Side-chain swaps in a minibinder against an OsmC-like protein

The target was an OsmC-like protein with this sequence: MTLKANNKGFQLMSPHGIMDINKEGDFTPGDLLETSIGACSGLVFRRLLANRGINYSELTIETERETAKEKPNPITKVGVHVTIKGNNFDEKLLRRLFTHVYTNCTIAQSVKGVIEVEETLDIVQTLDVEQTDSPSGSI

The starting binder had this sequence: SNNMAEAAREFEKSIRNGDTSGLKVMAQQMDDSMDGDLLVNMAATAIKSGEKSDYQDVIDEYQEVAKKEKDPEKKEFLRELVAIVKEFVKENQ

Computed backbone of the complex, before any changes:
Amino acid sequence: MTLKANNKGFQLMSPHGIMDINKEGDFTPGDLLETSIGACSGLVFRRLLANRGINYSELTIETERETAKEKPNPITKVGVHVTIKGNNFDEKLLRRLFTHVYTNCTIAQSVKGVIEVEETLDIVQTLDVEQTDSPSGSI
Amino acid sequence: SNNMAEAAREFEKSIRNGDTSGLKVMAQQMDDSMDGDLLVNMAATAIKSGEKSDYQDVIDEYQEVAKKEKDPEKKEFLRELVAIVKEFVKENQ
């Protein structure tokens, strides 16, 4: 990985594309740290879901962070809020699978003892009043 | 294979002794097609917690991965690991 200086900050030079870091109104280093924890957690949950053959219409992650009051304001806490949308979920199963996310998240475990990681699961499902073998839950 | 049979024996020792030392040998027989890192870590979590629900999660996850496994030898290996955990849970209610 290579970071190249420019007039606004740095660019991450990647064979997968370029990312502007510390660009005004775009990404900060804190955003990358915060979202790396979120994405790692989401990838773990996605594997758990895939292994069970659980289908869903949407899987989203919202993150936030808390910083210490004293400069240089280090990150002390990251919240990771997962929302899964679909129908006919086994809610108990989803909650059990979710309990394995933190321990399997490499990035969260890498910051253990320094940054508190709080993870939540929000289950959003529609009632099934008709046969639901249709692939579209967005209708 | 002889390596998978040894790994299953070391896994059983770890489960019954309540320590994670035998999981190292098991991890050597697992790869990405078996979701090996996830499966190994779930077993380690169950051993460390001692909770019946964590052992049941191991059983359930290993069974689902085994259902999808195409290699007969890997499939049978996963089924053998499931049998070990099921027997342990039954004996230690």

All structures and outcomes below were predicted by a model, and none was tested in an experiment.

The first mutant carried D57W, in the binder's fourth helix. D57 had formed a salt bridge with the target's R96, and both hydrogen-bonded to and rested against its H100. Predicted affinity fell, so the starting design remained the parent sequence, the one on which swaps were made and judged. The model could not place the mutant reliably on the target, leaving it only a guess that tryptophan was too bulky here.

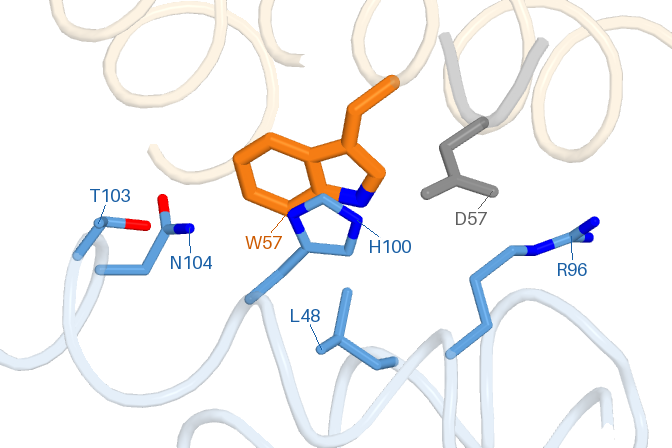
Binder swap D57W with target L48, R96, H100, T103 and N104; close-ups show the old side chain in gray, the new in orange and target residues in blue. In every panel, a dashed line is a polar contact in that particular model; only those that persist from model to model count as bonds in the text.

E61G, one turn along the same helix, removed a glutamate that had hydrogen-bonded to target N51 and paired with the positive charge of target R52. The swap was predicted to impair binding. No dependable bound structure emerged, but glycine can make neither side-chain interaction, and its flexibility may also have loosened the helix.

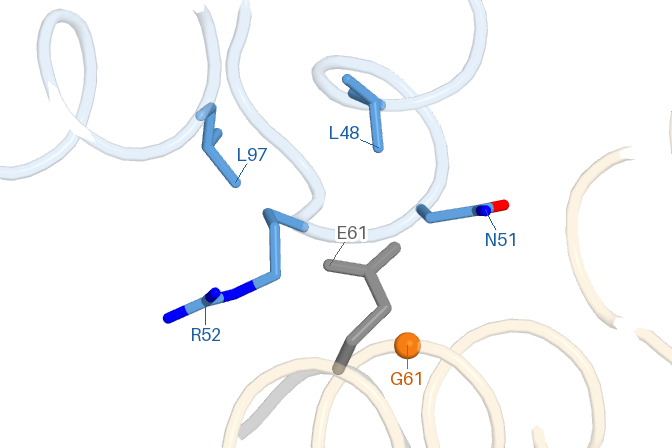
Binder swap E61G with target L48, N51, R52 and L97.

Farther along the fourth helix, K68Y replaced a lysine that had hydrogen-bonded to target N51. By the model, this mutant was less likely to bind. Its position on the target was too uncertain for contacts to explain why.

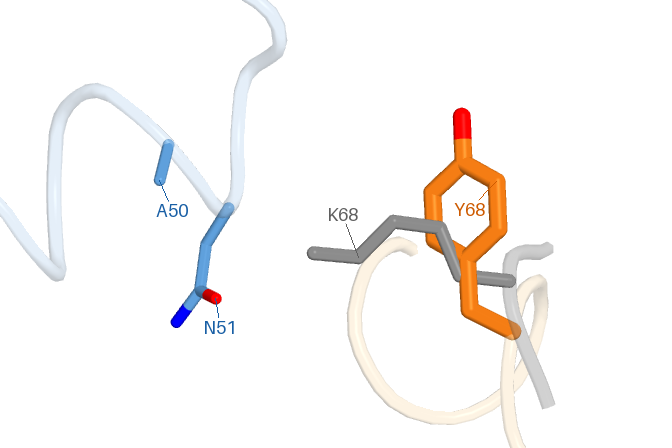
Binder swap K68Y beside target A50 and N51.

D57G took away the binder side chain that had engaged target R96 and H100. Predicted affinity was about the same, and the parent sequence was kept. Glycine only grazed H100, while the binder's third helix rearranged its contacts. L38 moved from target L48 and N104 to R47, and the backbone of binder M42 hydrogen-bonded to N104. Binder T45 also took over from binder N41 in bonding to the backbone of target T103. These adjustments may have compensated for the missing aspartate.

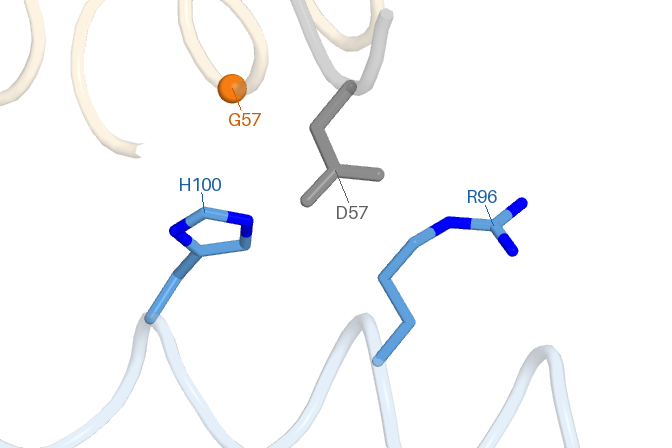
Binder swap D57G with target R96 and H100.

K68T put a short polar residue in place of the binder lysine that reached target N51. Predicted binding hardly changed, and the swap was not retained. Threonine made no lasting contact with the target, although binder D57 now leaned on target R96. The lysine's hydrogen bond therefore seemed dispensable, suggesting that the earlier tyrosine had brought a problem of its own.

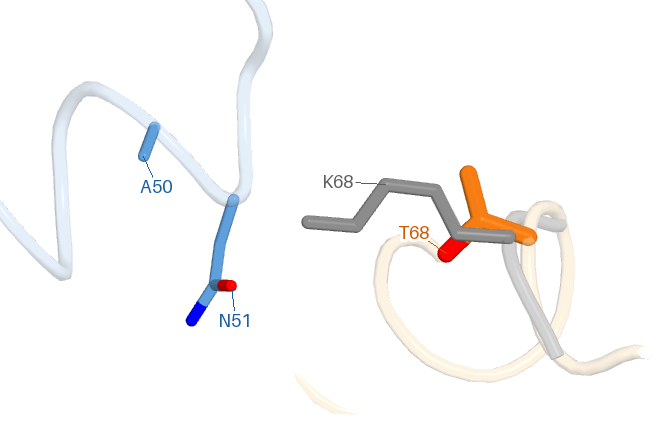
Binder swap K68T beside target A50 and N51.

E64A shortened a fourth-helix glutamate that had lain against target R52. Predicted affinity rose, and this mutant became the parent sequence. Alanine only brushed target N51 and R52, but binder D37 gained a salt bridge with target R47. The benefit may have been indirect, perhaps because trimming one glutamate relieved crowding or repulsion on an acidic face of the binder.

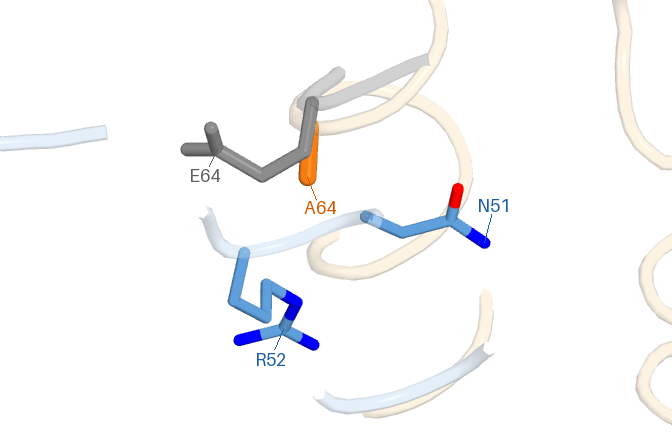
Binder swap E64A with target N51 and R52.

On this new background, E61L exchanged the binder glutamate that bonded to target N51 and R52 for a hydrophobic residue. The model made this mutant less likely to bind. Leucine sat against N51 but could offer neither a hydrogen bond nor a charge, which was probably the main cost. Binder L38 gained contact with target R47, while binder D37 lost its salt bridge and binder N41 lost contacts with target T103 and N104.

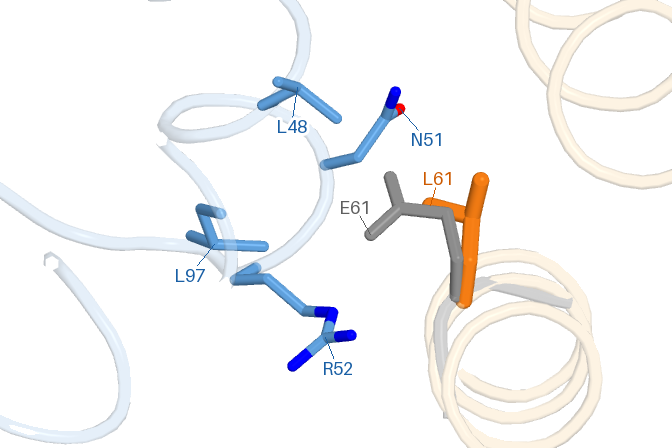
Binder swap E61L among target L48, N51, R52 and L97.

E61D kept the charge of that same partner of target N51 and R52 while shortening it by one carbon. The change was predicted to diminish binding. Aspartate preserved the salt bridge with R52 but lost the hydrogen bond to N51, and binder L38 again met target R47. Charge alone was apparently insufficient: glutamate's length seemed to let it serve both partners.

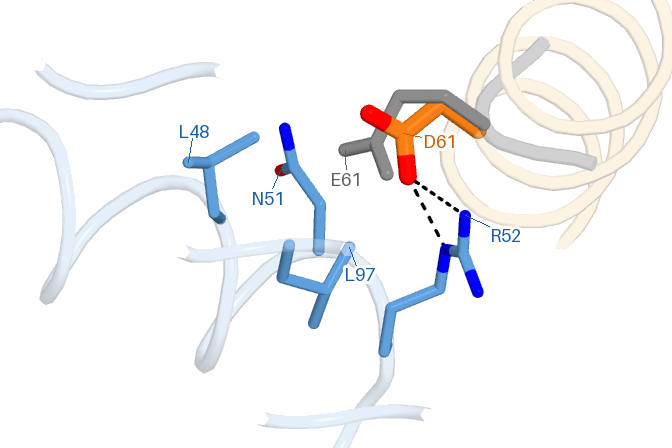
Binder swap E61D among target L48, N51, R52 and L97.

In the binder's third helix, L38W enlarged a leucine that had nestled against target L48 and N104. Predicted affinity fell. Tryptophan kept those neighbors and added target V44 and R47, and binder D57 and D60 formed salt bridges with target R52. However, three binder-to-target polar links disappeared: D35 to N51, D37 to R47, and N41 to the T103 backbone. The large ring may have pushed the surrounding groups out of position, so touching more of the target need not mean fitting it better.

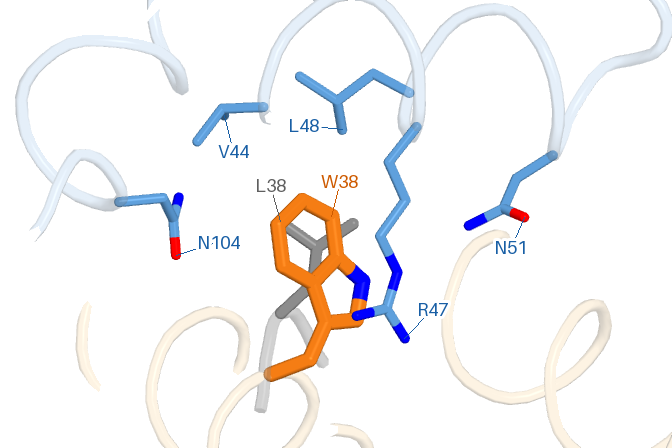
Binder swap L38W with target V44, R47, L48, N51 and N104.

S53E changed a fourth-helix serine that had been linked to target R96 by a backbone hydrogen bond. It was predicted to improve binding, and it joined E64A in the parent sequence. The glutamate made only slight contact with R96, so direct contacts did not explain the gain. Attraction between opposite charges, which acts even without close contact, was a plausible cause.

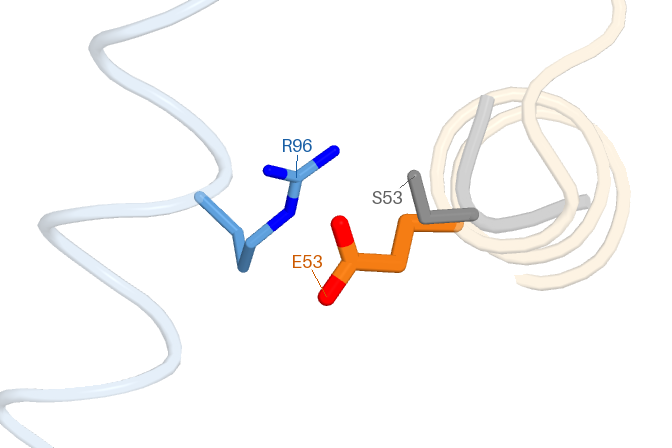
Binder swap S53E near target R96.

N41S shortened a third-helix asparagine that had hydrogen-bonded to target N104 and the backbone of target T103, while also lying against N104. The resulting mutant was less likely to bind, by the model. Serine retained only the hydrogen bond to N104, and binder L38 picked up target R47. The smaller side chain probably lacked the reach and the second polar group that let an amide engage two neighbors.

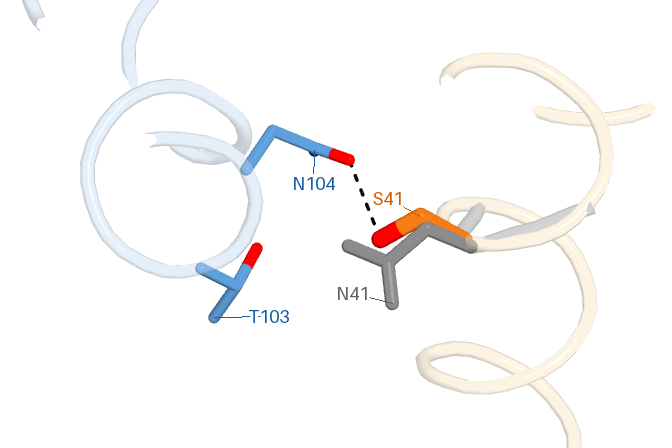
Binder swap N41S with target T103 and N104.

D57E added one carbon to the binder aspartate that contacted target R96 and H100. Predicted affinity fell sharply. Glutamate kept the salt bridge and touched both residues, but the hydrogen bond to H100 vanished. R96 traded its salt bridge with binder D54 for one with binder D60, and binder N41 lost contacts with target T103 and N104. Since glycine had been tolerated and tryptophan had not, the likely limit here was size, even when the charge was conserved.

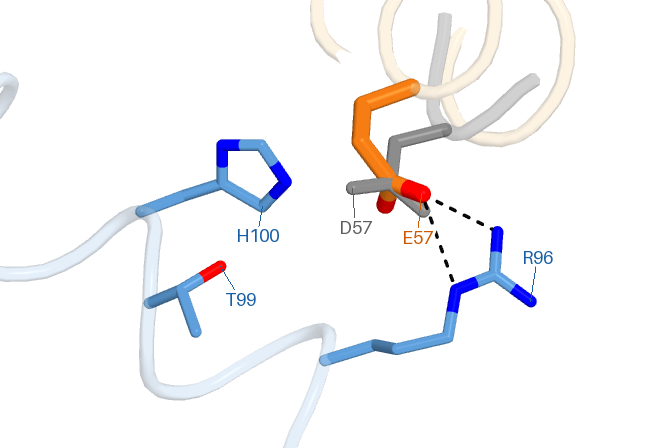
Binder swap D57E with target R96, T99 and H100.

E61W placed an aromatic ring where the binder's glutamate had bonded to target N51 and R52. It was predicted to impair binding severely. Tryptophan lay against target L48 and N51 without either polar bond. Binder V65 and K68 stopped resting on N51, although binder L38 gained target R47. Lost polar pairing, compounded by bulk, was the probable cause, consistent with the other swaps at this position.

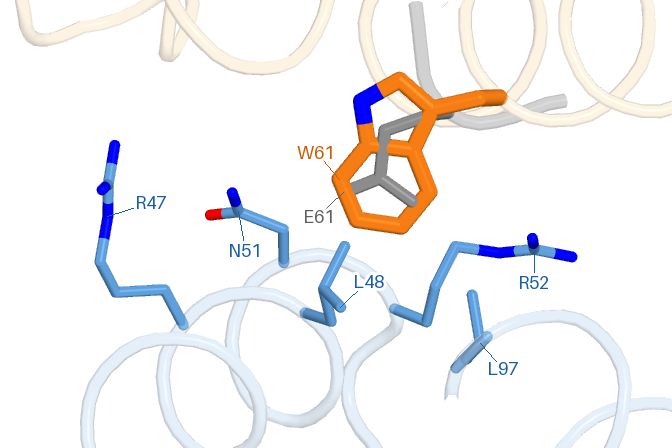
Binder swap E61W among target R47, L48, N51, R52 and L97.

D37G removed a third-helix aspartate that, in the current parent sequence, only skimmed target R47 and N104. Predicted affinity held roughly steady, and the swap was set aside. Glycine kept a faint contact with N104, while binder N41 lost its close fit against N104 and its bond to the target T103 backbone. The aspartate apparently contributed little overall, despite its earlier salt bridge.

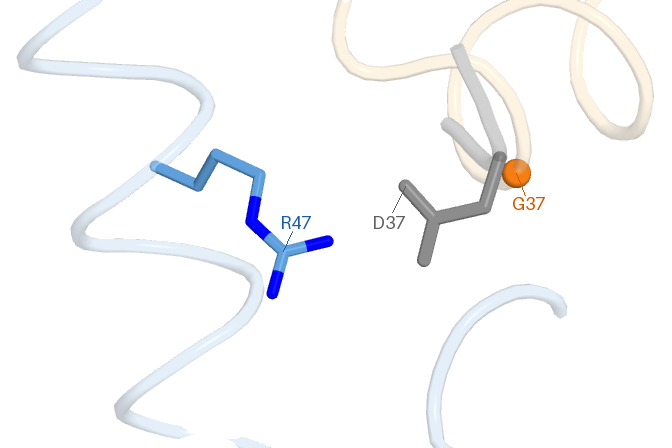
Binder swap D37G near target R47.

E53D shortened the binder glutamate that lightly touched target R96. The mutant was about as likely to bind, by the model, and E53 stayed. Aspartate made a similarly marginal contact, which fitted the idea that negative charge mattered more here than exact length.

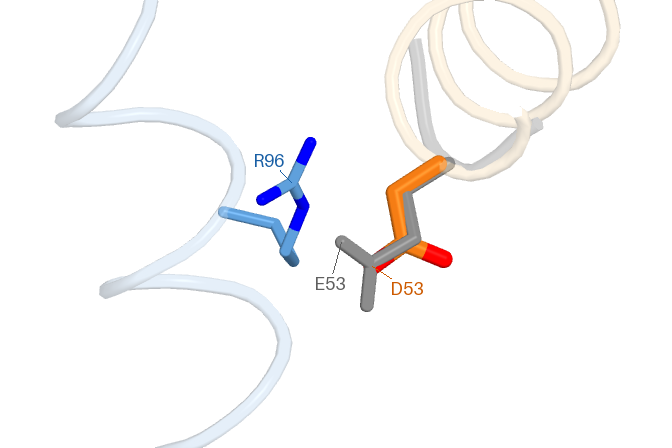
Binder swap E53D near target R96.

D60Y replaced a fourth-helix aspartate at the fringe of target R52. This swap was predicted to diminish binding. Tyrosine touched R52 just as lightly, so the contacts offered no explanation. Removing a negative charge near an arginine may have played a part.

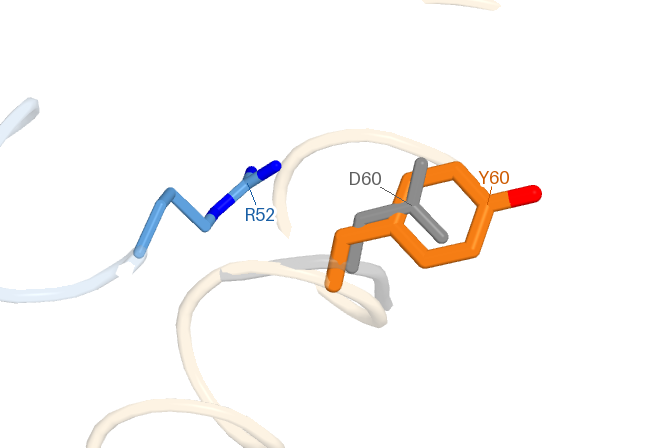
Binder swap D60Y near target R52.

D37M substituted a flexible hydrophobic side chain for the binder aspartate that skimmed target R47 and N104. It was predicted to boost binding greatly and was carried forward. Methionine settled against N104, binder M34 gained contact with target L43 and R47, and binder L38 also reached R47. Binder N41 lost its bond to the target T103 backbone, and binder V65 and K68 no longer rested on target N51. Because glycine here had changed little, the gain probably came from added nonpolar packing along the third helix rather than simply from removing the charge.

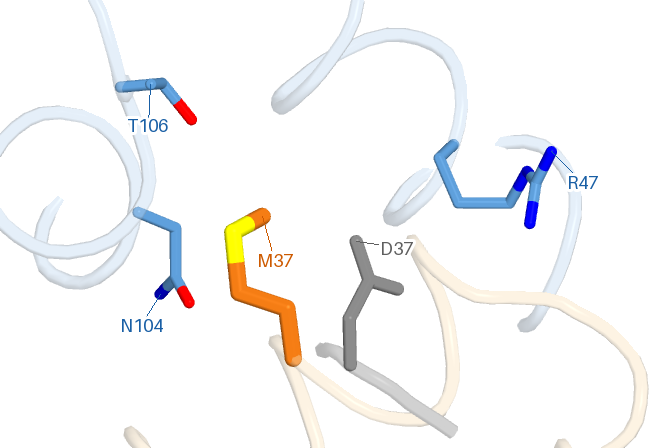
Binder swap D37M with target R47, N104 and T106.

The best design overall was D37M/S53E/E64A, with a confidently modelled interface and predicted binding far better than at the start. Its sequence was: SNNMAEAAREFEKSIRNGDTSGLKVMAQQMDDSMDGMLLVNMAATAIKSGEKEDYQDVIDEYQAVAKKEKDPEKKEFLRELVAIVKEFVKENQ

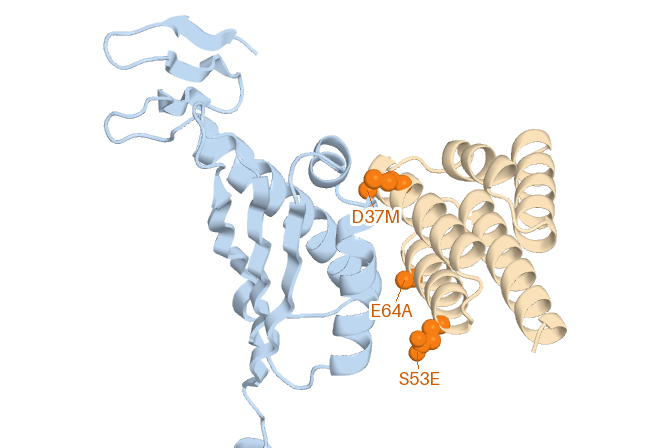
The whole final complex, with the target pale blue, the binder pale orange and the side chains that differ from the start as orange spheres.

The predictions favored a binder that met this target with two chemically different helices. On the binder's third helix, they favored medium-sized hydrophobic residues, with M34, M37 and L38 covering target L43, R47, L48 and N104, and binder M42 lying against target H100. Polar groups flanked this patch: binder D35 paired with target R47 and N51, and binder N41, preferred over serine, bonded to target N104. Binder positions 34, 35 and 42 were never varied, so their roles were inferred from contacts alone.

On the fourth helix, the predictions favored acidic side chains facing the target's arginines. Binder position 61 did best as glutamate, reaching both target N51 and R52, while position 57 suited aspartate beside target R96 and H100 and tolerated glycine. Either acid served at binder position 53, and in the final model both E53 and binder D54 formed salt bridges with R96. Alanine was preferred to glutamate at binder position 64, and position 68 accepted lysine or threonine. The binder changes to avoid, by the model, were lengthening D57, shortening or neutralizing E61, and introducing the large aromatic residues tried at positions 38, 57, 60, 61 and 68.